# Side-chain changes in a nanobody against a hemerythrin-like protein

The target was a hemerythrin-like domain-containing protein from Oceanospirillales.

Target sequence: MANQLNPSVIPQVALDFMNEDHGEAVELVNQLLIAIESDSSTKVSELLKAFFEHNQEHFAREEEQMIRVNFPPYSCHKGEHERVLEEMKTVISEWEASEDRSALQSYLTDTVANWLVNHISTMDTVTAMFVRQHS

Starting nanobody, numbered sequentially along the chain: QVKLQESGGGLVQPGESLTLSCAVSVRIEDFGLIGWYRQAPGKQREMVASIIDGDYTVYLDSVKGRFTVSRDNTKNTVKLQMNSLKPEDTAIYYCNAGESFGARGEHYWGQGTQVTVSS

Co-folded model of the target and the binder:
């Protein structure tokens, strides 16, 4: 049985598009966890690329809103997005070299899951509220 | 190790006031985000009030005008003044501090203080 992220632990924020994007990110993580257990390495690779692209696009949508309202800690928030995308690129590269399912599972269940909850609860929550109140 | 400790919770009647205090074990100027969250039974944790970069405050709509967040840099404390309390404000209130200049994404939570407003 795959270790699944419980969507209910992901906080809702003040902007609907962010909640939709966060929900899709959780769905992709859970699809990956299932695929790691029981699908081909090709399927896992496809889902990893979809996960990277989804987050890249989601971060860009958030950053556009932060720029539009002149969000004061924009550089710090964008910097964390850049760090996460670089980490994800490294993980994808390591997966393609070794197909280490255990390492990828740990990344998703520990690193990604913890980051999503913490980032959404703090930076995204404040960002979404600020954007709504200054729109 | 950064420690956050909340105090000031309790049982009050509707319309009364409480002041919550959060003692932080390090300089609070090092945090870009610091503030208060709450979690009612069966609900998700929600942001109540936050201070951004020391200059900007953001409030949950349902508390705006009733709650005020403030900080005292010399005492390393963050306070939440809660006026005109309603039964809907009943929750565990958590102090949160995170994302300082130069710090990597670390976020710290207190253990929480219970606020109960009688119905």

All structures and binding changes described here were computed rather than measured.

## 1. Positions 59, 104 and 105

Given Y59->R, R104->K and G105->A, the candidate was expected to bind about as well as the starting design, which remained the current lead. CDR2 position 59 kept its hydrogen bond to target Q133, made through the backbone. In CDR3, K104 only grazed target E80 and R83, easing a positive-charge pairing with R83, and A105 settled against E80, without evident net gain.

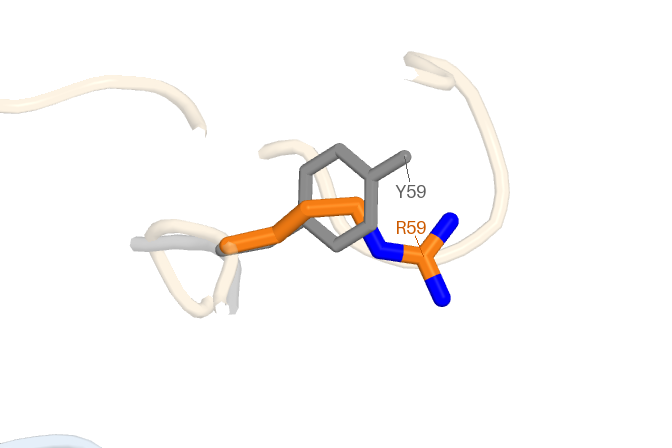
Y59->R, with no target residue near enough to draw; close-ups show old side chains gray, new ones orange and target residues blue. Dashes in these pictures mark polar contacts in a single prediction; the text follows the consensus of the predictions, so the two can differ.

## 2. Positions 33, 53, 56 and 59

The binder bearing L33->Q, D53->I, Y56->L and Y59->W was predicted to bind worse than the current lead. It could not be placed reliably, leaving its contacts unknown. In CDR1, L33 had covered target T122, M123 and V126, a largely nonpolar patch that may suit glutamine poorly.

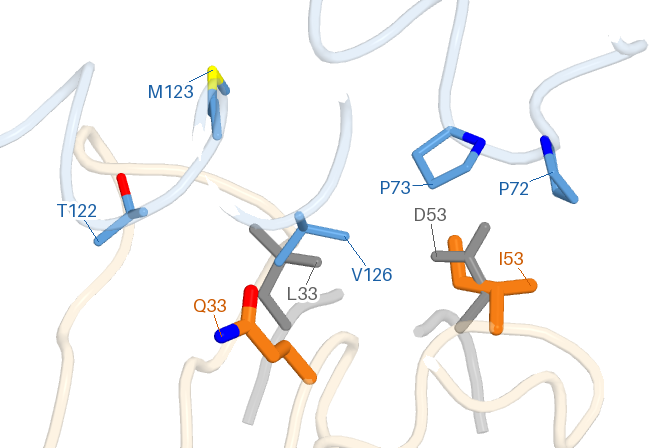
L33->Q and D53->I, with target P72, P73, T122, M123 and V126.

## 3. Positions 33, 50, 56 and 58

When L33->Q, S50->L, Y56->N and V58->S were introduced, predicted binding declined sharply, and no dependable arrangement emerged. In CDR2, Y56 had rested on target P72, and V58 on target M129 and F130. Making these positions and position 33 more polar plausibly removed hydrophobic contact.

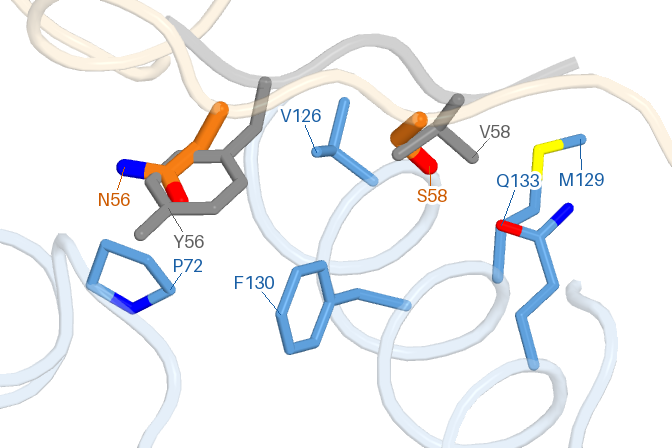
V58->S and Y56->N, with target P72, V126, M129, F130 and Q133.

## 4. Positions 58, 103 and 107

Modelled binding by the V58->I, A103->G and H107->F candidate surpassed that of the current lead, which it replaced. The larger I58 retained target M129 and F130 and reached Q133. In CDR3, F107 gave up histidine's hydrogen bond to target T122 but lay against both T122 and M123, while position 103 made no lasting contact. Added nonpolar surface may have outweighed losses elsewhere, including binder M47's contact with target T125.

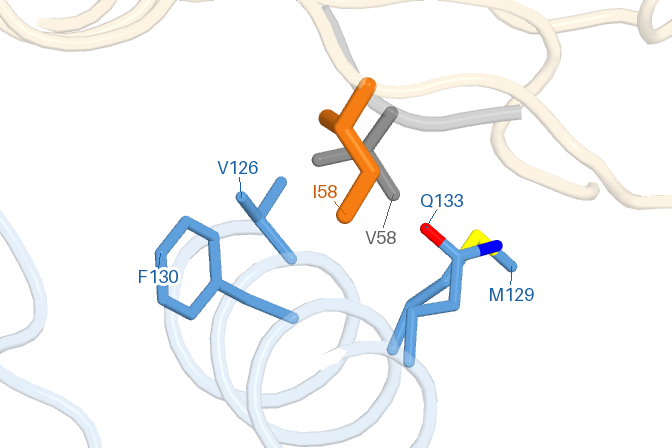
V58->I, with target V126, M129, F130 and Q133.

## 5. Position 58

Given I58->K alone, the candidate was expected to fall far short of the current lead in binding. Its placement was uncertain, but a charged amine probably could not replace isoleucine against the hydrophobic target residues M129 and F130.

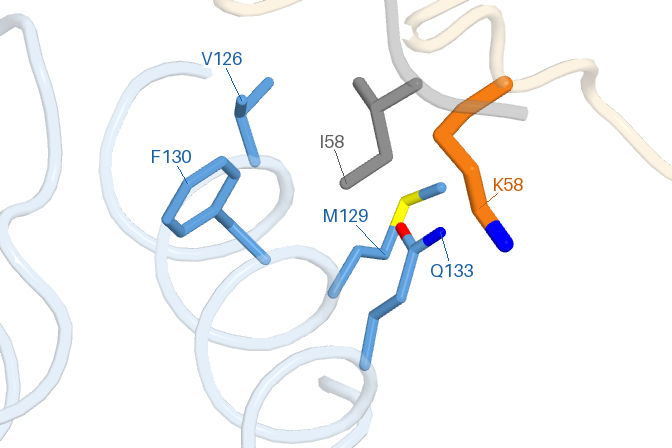
I58->K, with target V126, M129, F130 and Q133.

## 6. Positions 53, 56, 58 and 107

The binder bearing D53->K, Y56->F, I58->G and F107->W was predicted to bind much worse than the current lead. K53 and W107 kept their predecessors' partners. However, F56 lacked the hydroxyl for Y56's hydrogen bond to target H134, and G58 merely brushed target M129. The binder shifted, and its Y59 and D61 lost their hydrogen bonds to target Q133.

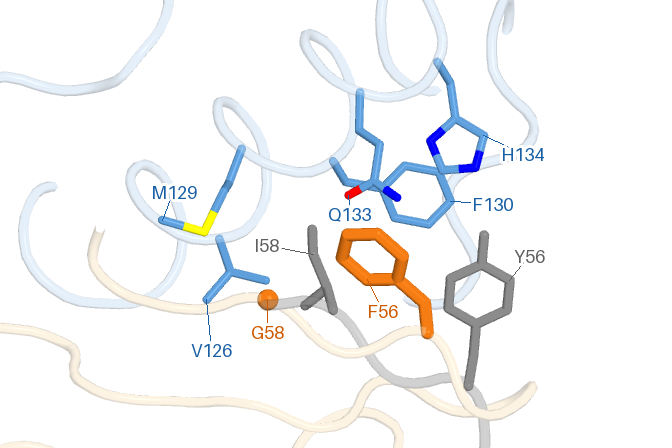
Y56->F and I58->G, with target V126, M129, F130, Q133 and H134.

## 7. Positions 53, 100, 104 and 107

When D53->L, S100->F, R104->F and F107->H were introduced, computed binding declined. Position 53 moved from target P72 to P73, position 100 moved from target C76 to M123, and F104 met target R83 without charge repulsion. H107 regained its hydrogen bond to target T122 but left M123, suggesting that nonpolar contact mattered more there, although no swap was isolated.

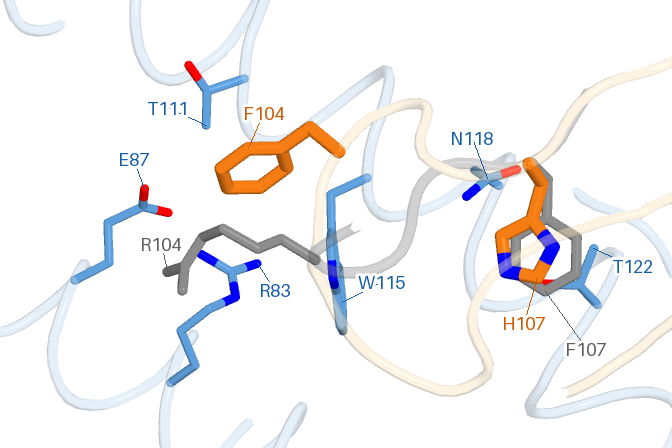
R104->F and F107->H, with the old binder overlaid on the new pose, beside target R83, E87, T111, W115, N118 and T122.

## 8. Position 96

Predicted binding by the N96->D candidate trailed that of the current lead by a wide margin. N96, at the base of CDR3, had only skimmed target T122, and aspartate made no lasting contact. The binder shifted, losing the Y56 hydrogen bond to target H134 and the F107 contact with target M123. The new charge may have disturbed the loop's support.

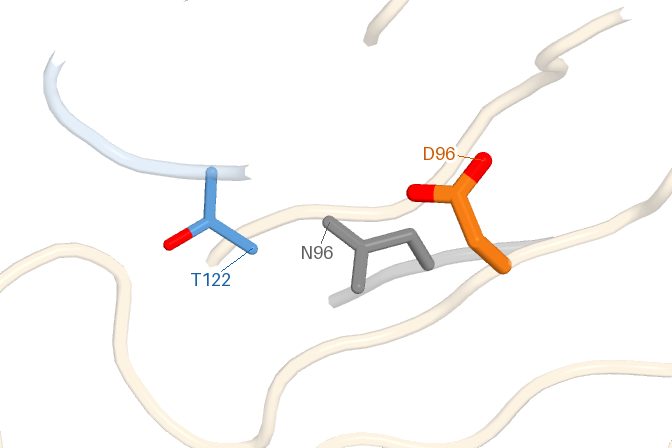
N96->D, with target T122.

## 9. Positions 50, 56 and 59

Given S50->L, Y56->T and Y59->T, the candidate was expected to bind far more weakly than the current lead. L50 leaned on target V126, and T59 preserved the backbone bond to target Q133. T56 touched target P72 instead of F130 and H134. The missing ring or crowding by L50 may have been responsible.

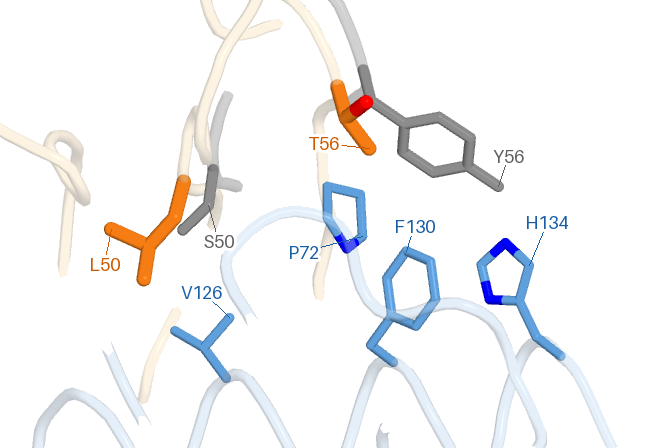
Y56->T and S50->L, with target P72, V126, F130 and H134.

## 10. Positions 33, 52 and 107

The binder bearing L33->R, I52->P and F107->W was predicted to bind much worse than the current lead. R33 abandoned target V126, and P52 in CDR2 kept target P73 and V126 but lost P72 and F130. W107 additionally reached target N118, which apparently did not offset the thinner hydrophobic contact.

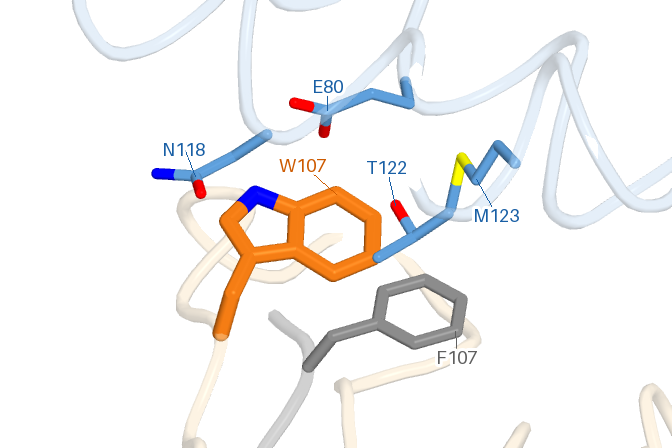
F107->W, with target E80, N118, T122 and M123.

## 11. Positions 53, 56 and 104

When D53->E, Y56->H and R104->P were introduced, modelled binding held steady, and the current lead was retained. E53 touched target P72 and P73, while P104 met target R83 without a like charge. H56 traded target F130 and H134 for P72, so the H134 hydrogen bond was either dispensable or compensated for.

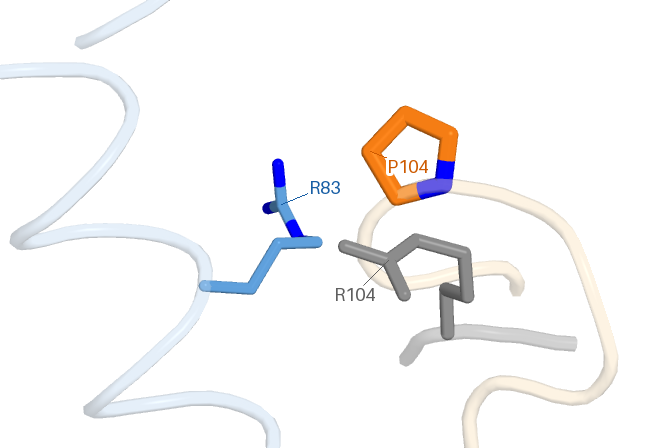
R104->P, with the old binder overlaid on the new pose, beside target R83.

## 12. Position 58

Computed binding by the I58->G candidate trailed that of the current lead. Glycine lost target F130 and Q133 and scarcely reached M129. The binder shifted, and its I52 left target P73. This isolated swap suggested that nonpolar bulk at position 58 helped seat CDR2.

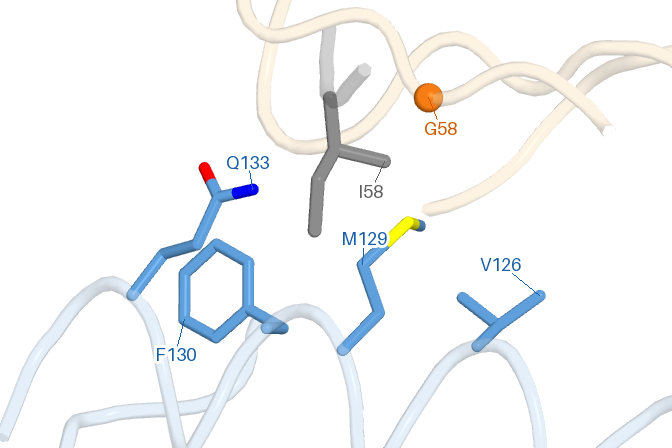
I58->G, with target V126, M129, F130 and Q133.

## 13. Positions 58, 100, 104 and 107

Given I58->M, S100->T, R104->Y and F107->E, the candidate was expected to bind far less well than the current lead. No trustworthy complex was obtained. Glutamate may have been unsuited to phenylalanine's place beside target T122 and M123, and methionine at position 58 could not be judged separately.

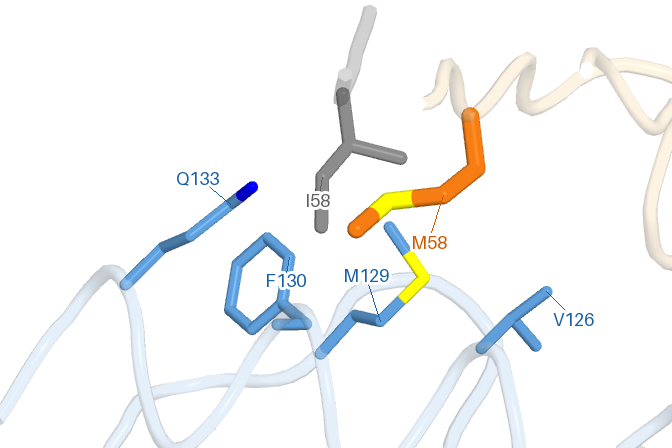
I58->M, with target V126, M129, F130 and Q133.

## 14. Positions 102, 104, 105 and 107

The binder bearing G102->S, R104->G, G105->A and F107->R was predicted to bind worse than the current lead. Positions 102, 104 and 105 made no persistent contact, and R107 left target T122 and M123 to graze N118. Binder F101 gained target M123, but CDR3 appeared to have loosened overall.

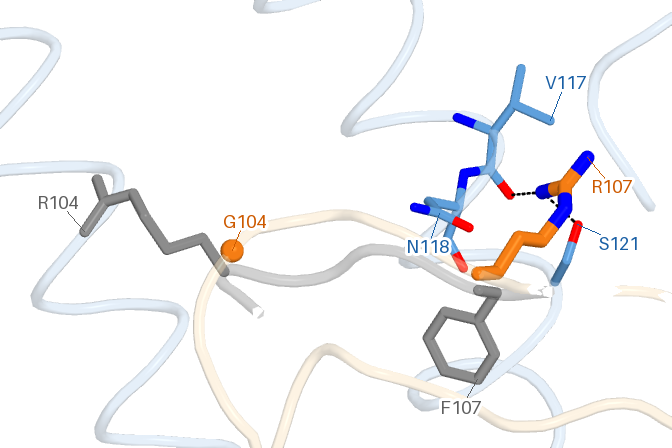
F107->R and R104->G, with the old binder overlaid on the new pose, beside target V117, N118 and S121.

## 15. Position 53

When D53->G was introduced, predicted binding improved, and this candidate became the current lead. Aspartate had pressed against target P72, whereas glycine only skimmed P72 and P73. Binder L33 and Y37 gained contact with target T122 as F107 lost it. These exchanges did not clearly explain the gain, though glycine may have relaxed the CDR2 turn.

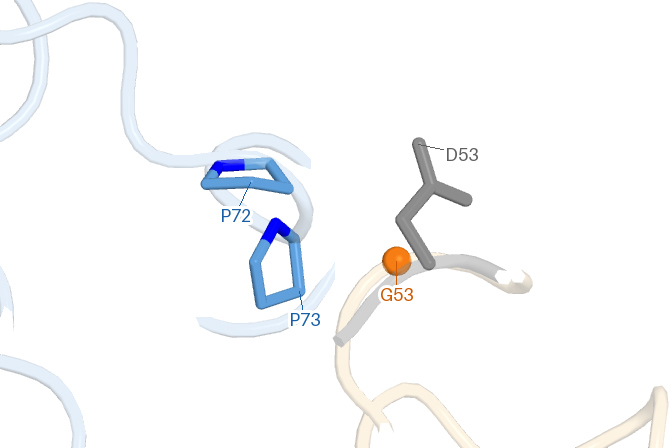
D53->G, with target P72 and P73.

## 16. Positions 32, 33, 100 and 105

Modelled binding by the G32->F, L33->M, S100->D and G105->A candidate surpassed that of the current lead, and all these swaps were kept. In CDR1, F32 covered target C76 and M123, which glycine could not do, while M33 moved from target T122 and M123 to V126. D100 gained target C76, and A105 lay against target E80 with a backbone hydrogen bond. Binder E99 no longer sat near that like charge. The credit could not be divided, and A105 had brought no evident gain in earlier combinations.

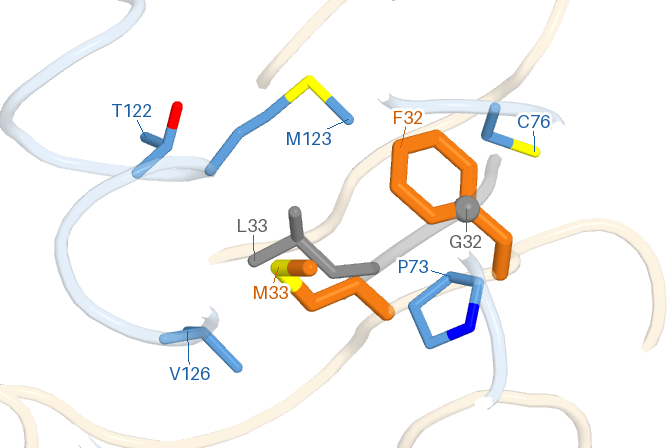
L33->M and G32->F, with target P73, C76, T122, M123 and V126.

## 17. Positions 32, 56 and 107

Given F32->G, Y56->S and F107->R, the candidate was expected to fall well below the current lead in binding. G32 and R107 made no stable contact, leaving target M123 without either ring, and S56 lost the hydrogen bond to target H134. The binder shifted, and its F101 found target F71, P73 and C76, apparently too little to replace the lost aromatic surface.

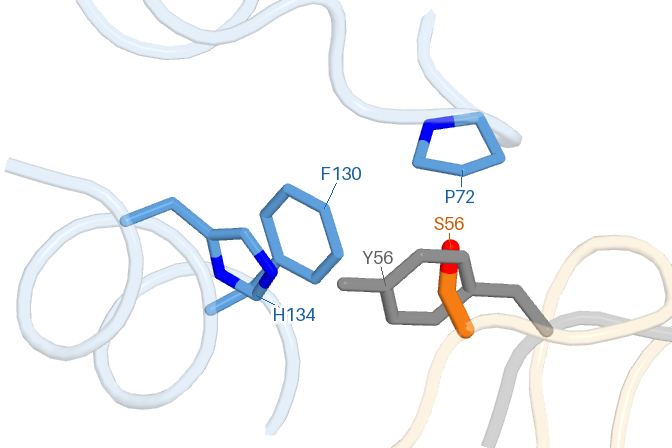
Y56->S, with target P72, F130 and H134.

## The resulting design and what the target favors

Candidate 16 was the best overall, with a confidently modelled interface and predicted binding far above that of the start. It carried G32->F, L33->M, D53->G, V58->I, S100->D, A103->G, G105->A and H107->F.

Final sequence: QVKLQESGGGLVQPGESLTLSCAVSVRIEDFFMIGWYRQAPGKQREMVASIIGGDYTIYLDSVKGRFTVSRDNTKNTVKLQMNSLKPEDTAIYYCNAGEDFGGRAEFYWGQGTQVTVSS

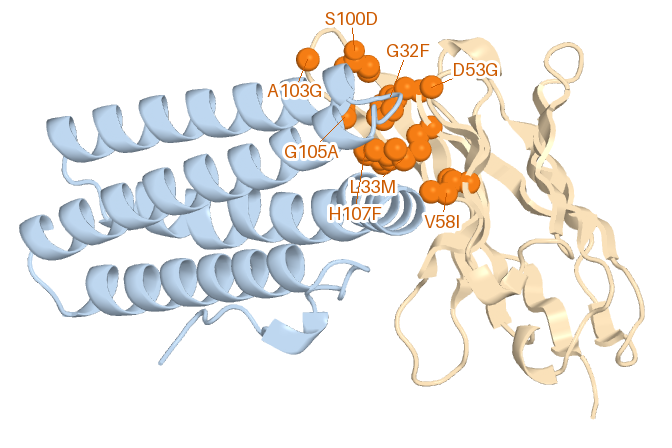
The final complex, with the target pale blue, the binder pale orange and side chains differing from the start as orange spheres.

The predictions favored broad hydrophobic coverage of target P72, P73, C76, M123, V126, M129 and F130. Binder position 58 gave the clearest evidence, preferring isoleucine to glycine or lysine. The best design also placed phenylalanines at 32 and 107 against target M123, nonpolar side chains at 33 and 52 against target V126, and a ring at 56 against target P72, F130 and H134, though these were tested only in combinations. Glycine was preferred to aspartate at 53.

Polar contacts complemented this surface, including binder D61's salt bridge to target R132 and backbone hydrogen bonds from positions 59 and 105 to target Q133 and E80. The predictions argued against aspartate at 96, charge or loss of bulk at 58 and, less directly, charged residues at 33 or 107 and small polar ones at 56.